Q: The target is a SpoIIAA-like protein from Mariprofundus: MDFTATLDEENKRIVVKSKCILDLQVINSIRTEIVSHLEGREGWDVLVDHSESTLGDLRYPEMSNVAQETISKFVPLGVRRFALVVNVDDYGMGRMWELLTADKSSISTHAFKTVGQAIQYLDESE

The starting design is a 92-residue minibinder: SLAVRNAVKKLTDKVVDGEVEVEADASDEAIIVIVRIEVPPGKLTKKDAEWLPFFLRDMAQKAVEKQGRKANGKVDSYTLKGTKMVIKIVVT

Predicted complex (target, then binder):
Amino acid sequence: MDFTATLDEENKRIVVKSKCILDLQVINSIRTEIVSHLEGREGWDVLVDHSESTLGDLRYPEMSNVAQETISKFVPLGVRRFALVVNVDDYGMGRMWELLTADKSSISTHAFKTVGQAIQYLDESE
Amino acid sequence: SLAVRNAVKKLTDKVVDGEVEVEADASDEAIIVIVRIEVPPGKLTKKDAEWLPFFLRDMAQKAVEKQGRKANGKVDSYTLKGTKMVIKIVVT
């Protein structure tokens, strides 16, 4: 199994942790898993931890399309914050993802180097 | 073109850990954006170099669109030599 998804009811967040080479198939599976769990759960946060994964042969157009498609699926679910943790070698690309998604006004997005930083962001007051 | 230059500079600074210089020159038909990047050795990966020109193209296009214009951005060229990268973007 390339990833796990855990619901944290107390904090209203879904936590996905992957350990794999990230390709379109895995990314699409993660999105589908999150969507299936968050129907009816408006205002929840999404934490995706790819710190132990690496990007596969994903090109910029593919990443850009995936980022937009993911946001388009999360907006109707009422997702509050989306924290993405990336491998430190991929952090520049994580920042590009953050900036590509920034024009989606209903969801706050941010990329991080560590899970601790991501949790701190999700725990911040409005 | 100053607004475009400033927007691209700000966004590039957010994704690159290094020195960034941006020029933007407007003509009647296009805005030409040149981004010059210098990073410490080993800080600009091959994958970064493959994504960054196209990411910056999209950001330059958005900056022109924010001025109320339809825009089409293109990566005209990019080079990577050691620690230095130069990217040329044309927005029409």

Where do they meet?

A: Binder helix 1 sets L11, K14 and V15 against a target patch of R95, M96 and L99. Binder helix 2 uses K47, W51, F54, F55 and D58 to cover a largely hydrophobic surface that includes the target's L55, Y60, M93 and M96. All structures and changes in binding here are predictions, not measurements.

Q: What does the binder swap D58K do?

A: It ranks lower than the start. Aspartate packs against the target's Y60 and hydrogen-bonds to it. The lysine variant has no reliable pose, so losing that bond is only an inferred cause.

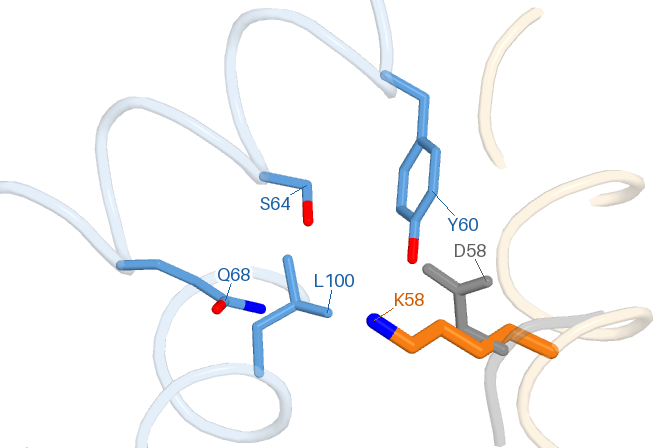
D58K near target Y60 and L100, with the old side chain gray, the new one orange and target residues blue. These views use one predicted model apiece and draw its polar contacts as dashes; the text counts only contacts that most of the models share.

Q: And F55L?

A: Computed binding goes down sharply. Phenylalanine lies among the target's Y60, M96, L99 and L100. The variant cannot be placed confidently, but leucine, though hydrophobic, probably cannot fill the ring's space.

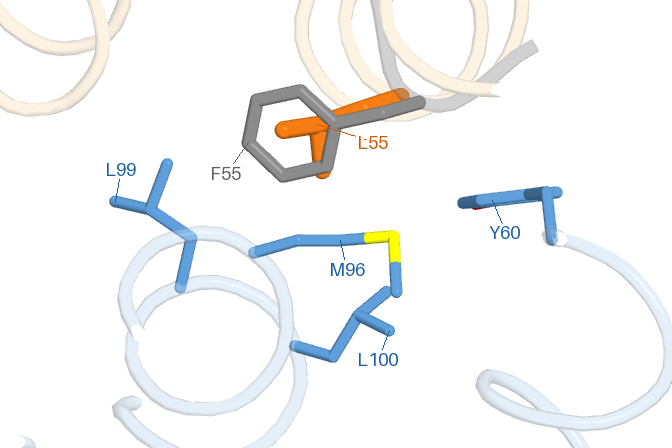
F55L amid target Y60, M96, L99 and L100.

Q: What about F54E, next door?

A: It ranks about level, so the start remains the incumbent. Glutamate leans on target Y60 as phenylalanine did, suggesting a ring is optional here. The binder's W51 trades its contacts with target L55 and Y60, and its bond to L58, for contact with G92.

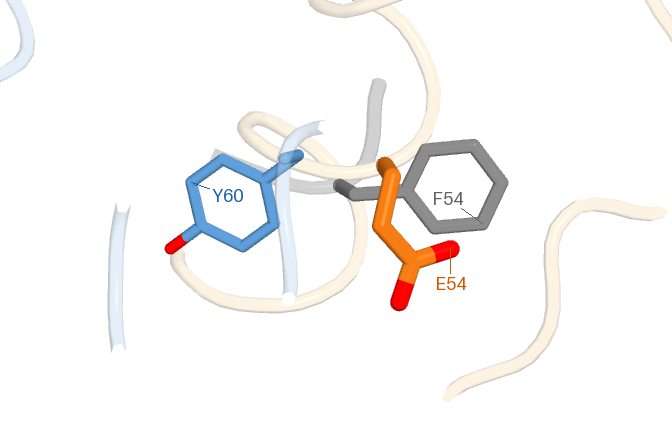
F54E beside target Y60.

Q: How does K62Y fare?

A: It ranks worse. This helix 2 lysine has no steady partner on the target, and the variant's pose is uncertain, so contacts offer no explanation.

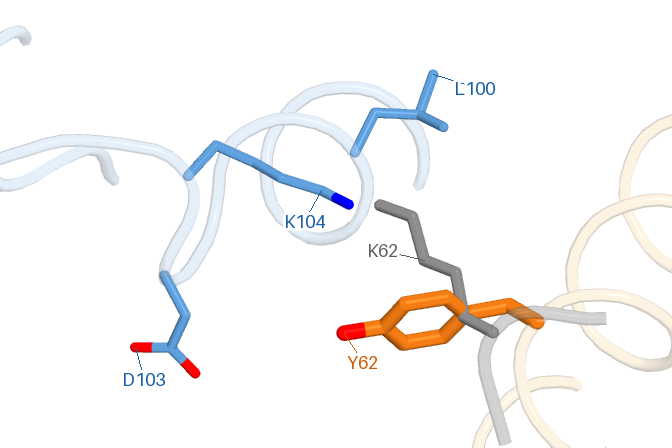
K62Y near target L100, D103 and K104.

Q: And V15Q, on helix 1?

A: It is predicted to destabilize the complex. Valine rests against target R95 and M96. No dependable pose emerges with glutamine, which may be too long and polar for the spot.

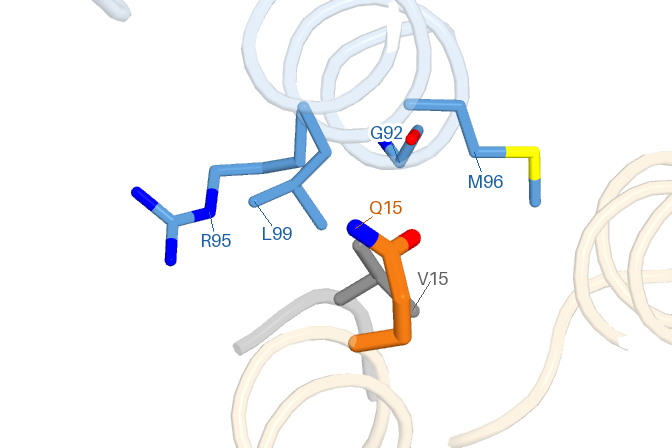
V15Q near target R95 and M96.

Q: What comes of D48K?

A: It ranks far higher and becomes the incumbent. On helix 2, aspartate only grazes the target's G92, M93 and M96, whereas lysine packs against M93. A hydrocarbon stretch probably suits these methionines better than a short carboxylate, which is costly to shield from water.

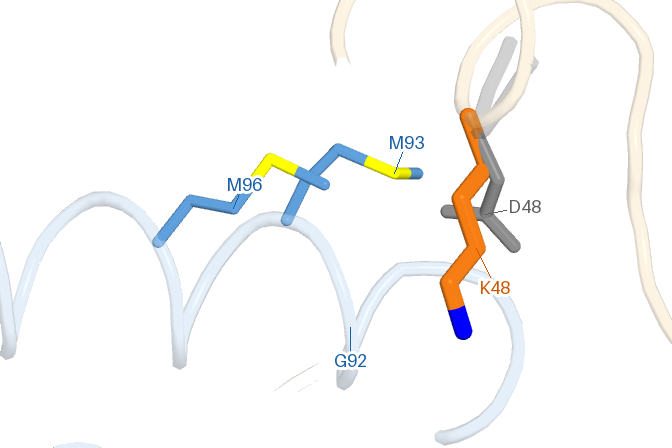
D48K beside target G92, M93 and M96.

Q: With K48 in place, what does K14Y do?

A: Computed binding goes up, and the swap is kept. Tyrosine preserves lysine's backbone hydrogen bond to target R95 and its contact with L99. It adds packing against R95 and E98 and a hydrogen bond to E98, so both ring and hydroxyl plausibly help.

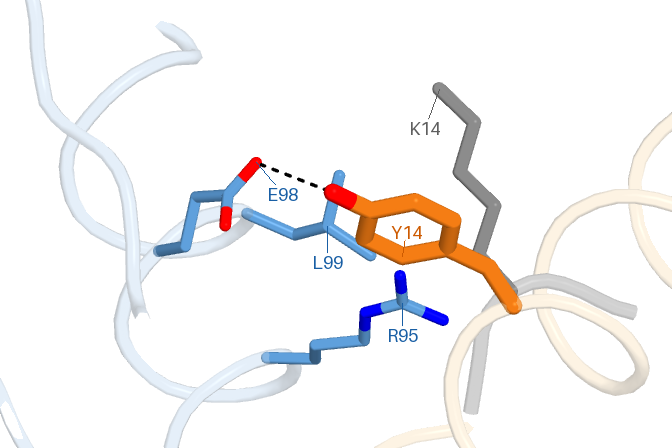
K14Y beside target R95, E98 and L99.

Q: What about K62H?

A: The rank is essentially unchanged, and lysine stays. In the incumbent it forms a salt bridge with target D103, while histidine finds no lasting contact. That bridge seems to be worth little.

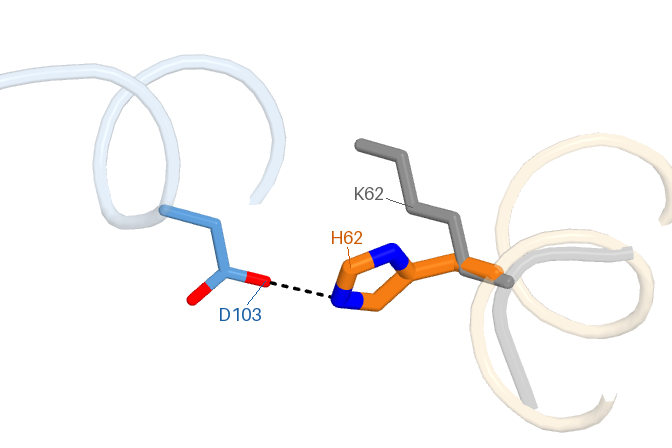
K62H near target D103.

Q: And W51I?

A: It roughly ties with the incumbent and is not kept. Tryptophan spans target L55, L58, R59, Y60, M63, M93 and M96 and hydrogen-bonds to the L58 backbone. Isoleucine reaches just Y60 and M93, while the binder's K47 leaves M93 and moves its hydrogen bond from the target's G56 backbone to that of L55. The contacts do not explain why so much can go.

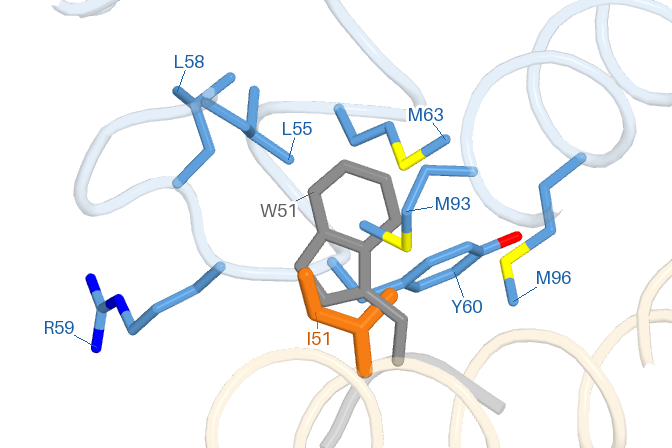
W51I among target L55, L58, Y60, M93 and their neighbours.

Q: What happens when one round combines K47A and F55P?

A: The pair is far inferior by the score, with no trustworthy pose. Alanine cannot make lysine's hydrogen bond to the target's G56 backbone, while proline removes the F55 ring and may distort helix 2. The blame cannot be apportioned.

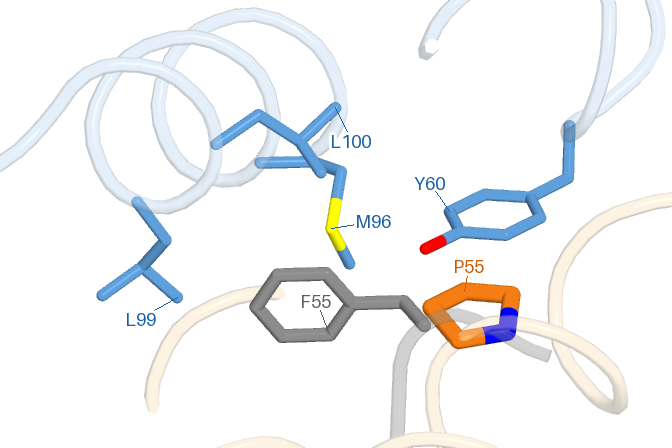
F55P amid target Y60, M96, L99 and L100.

Q: How does D58K do on this incumbent?

A: It ranks lower again. Lysine reaches target L100 but gives up the hydrogen bond and packing with Y60, and the binder's K48 loses target M93. The new contact apparently fails to compensate.

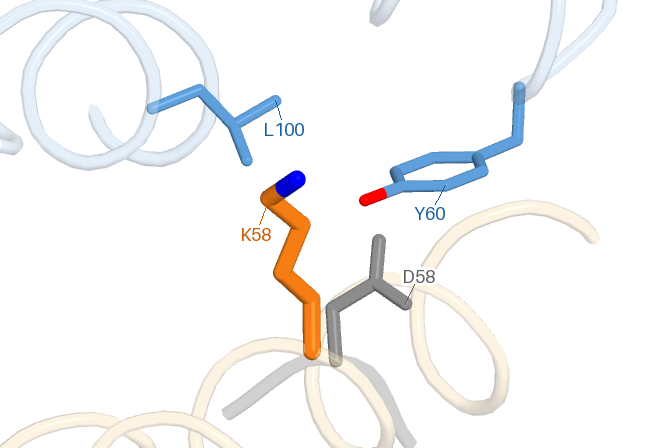
D58K near target Y60 and L100.

Q: And F55M together with R57E?

A: Computed binding falls steeply. The binder's F55 is well packed while its R57 merely brushes target Y60, which points toward F55M, but with two swaps and an unreliable pose this round cannot settle it.

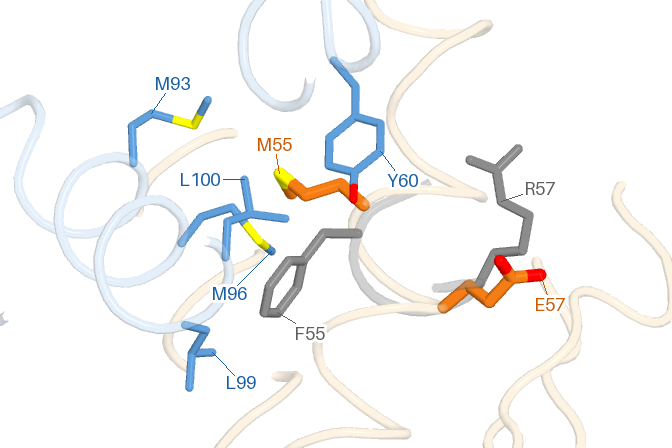
F55M and R57E near target Y60, M96, L99 and L100.

Q: What does Y14W do?

A: It ranks worse. Tryptophan retains the backbone bond to target R95 and packing with R95 and L99, but loses E98 entirely. The binder's K48 also slips off target M93. A larger ring seems no substitute for tyrosine's shape and hydroxyl.

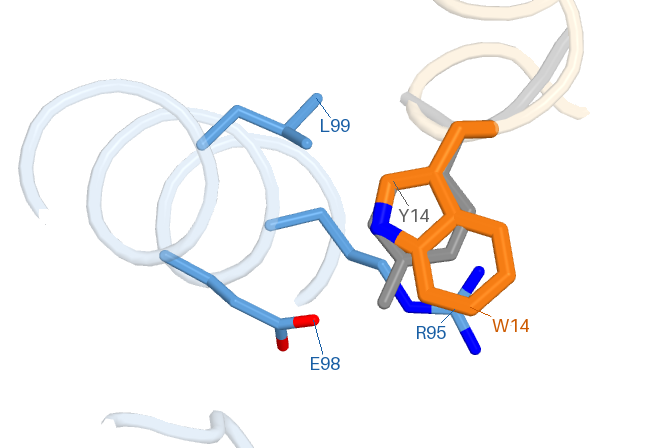
Y14W beside target R95, E98 and L99.

Q: And R57K?

A: Computed binding holds about steady, and arginine stays. It only skims target Y60 and lysine makes no persistent contact, as expected of a peripheral position.

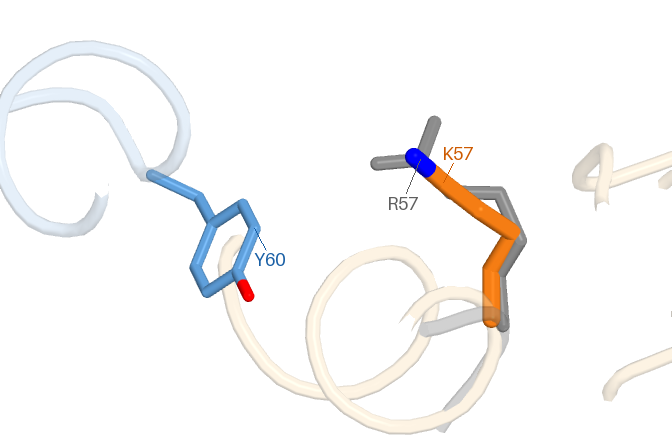
R57K near target Y60.

Q: What about F55M alone?

A: It is predicted to destabilize the complex greatly, so it suffices to account for the drop seen alongside R57E. The pose is again uncertain, but flexible methionine probably cannot match a flat ring between the target's Y60 and M96.

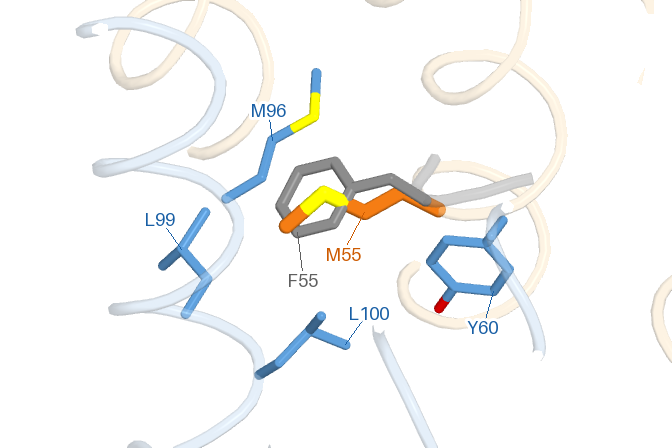
F55M amid target Y60, M96, L99 and L100.

Q: How does D58G fare?

A: It is inferior by the score. Glycine loses the hydrogen bond and packing with target Y60, and may also loosen the helix. Since lysine ranks lower too, the missing Y60 interaction is the likely common cause.

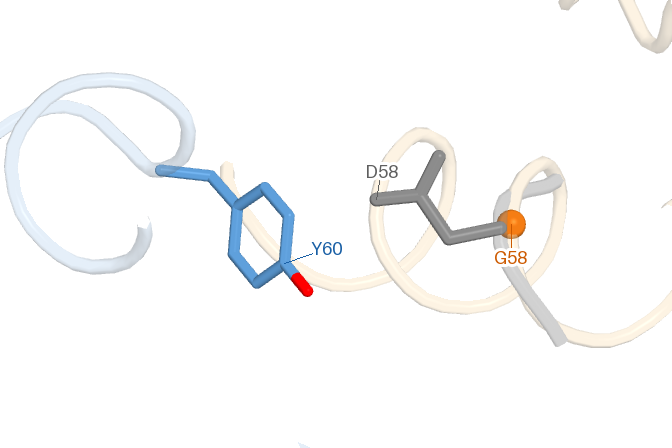
D58G near target Y60.

Q: What about K48L with F54E?

A: The pair is predicted to stabilize the complex, and both carry forward. Leucine packs against target M93, where lysine in the incumbent touches M93 and M96. Glutamate keeps target Y60 and adds P61. Meanwhile binder F55 loses target L100, and binder K62 its bridge to D103. Uncharged leucine may suit the methionine better, but F54E was neutral only on an earlier background, so neither swap earns sole credit.

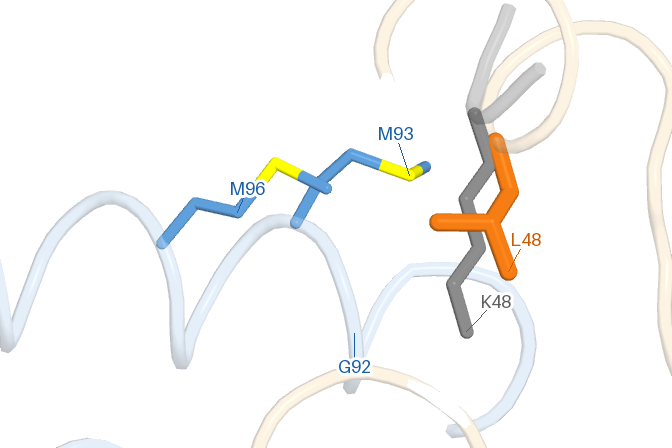
K48L beside target G92, M93 and M96.

Q: And L11A, on helix 1?

A: It is superior by the score and joins the incumbent. Leucine presses on target L99, which alanine scarcely reaches, and a salt bridge appears between binder K66 and target D103. A smaller residue may let the binder settle differently, though the local contacts do not explain the gain.

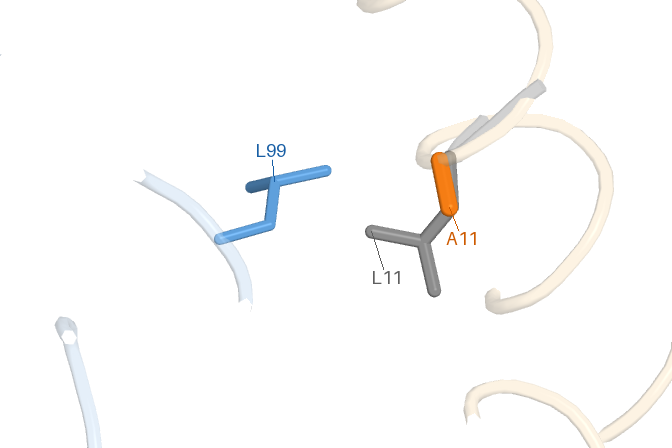
L11A near target L99.

Q: What does V15K do?

A: It ranks far lower. Lysine keeps valine's contacts with target R95 and M96 and adds G92, but the binder's Y14 loses its hydrogen bonds to R95 and E98 and its packing on E98. As with glutamine, a long polar side chain seems to fit badly, here unsettling its neighbour.

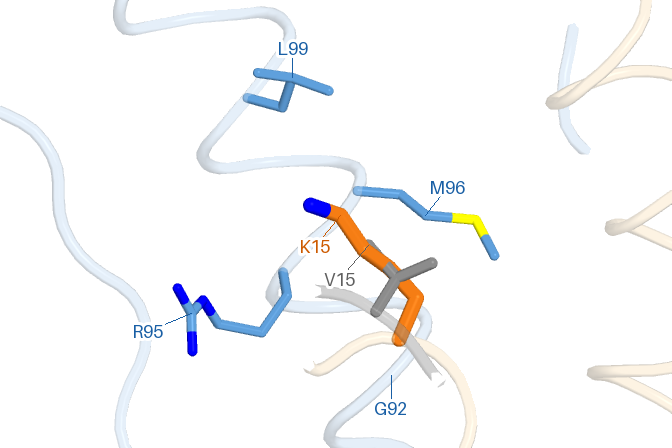
V15K near target G92, R95 and M96.

Q: Which design ranks best overall?

A: The one carrying L11A, K14Y, D48L and F54E, which ranks far higher than the start and has a confidently predicted interface: SLAVRNAVKKATDYVVDGEVEVEADASDEAIIVIVRIEVPPGKLTKKLAEWLPEFLRDMAQKAVEKQGRKANGKVDSYTLKGTKMVIKIVVT

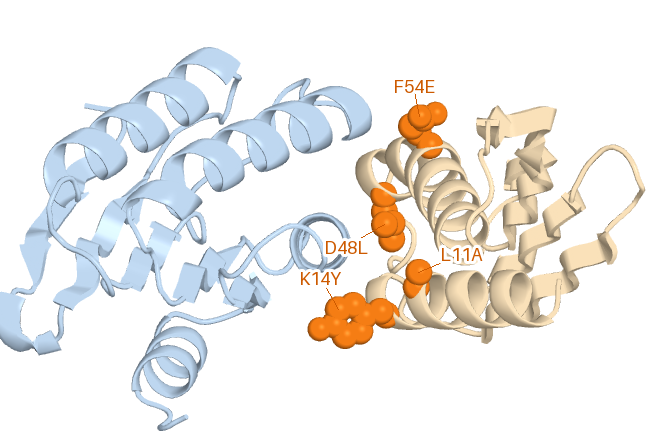
The final complex, with the target pale blue, the binder pale orange and side chains that differ from the start as orange spheres.

Q: So what does this target want from a binder?

A: On binder helix 2, the predictions favor phenylalanine at 55 against target Y60 and M96, and aspartate at 58 to hydrogen-bond with Y60. At 48 they favor a side chain that lays hydrocarbon on target M93, such as leucine or lysine, over aspartate. On helix 1 they favor tyrosine at 14, engaging target R95, E98 and L99, with compact valine at 15 and small alanine at 11.

Binder positions 51, 54 and 57 tolerate the single swaps tried, while 62 accepts histidine but, on the starting design, not tyrosine. The predictions argue against replacing the ring at 55, putting long polar residues at 15, or giving up the hydrogen bonds to the target's Y60 and E98.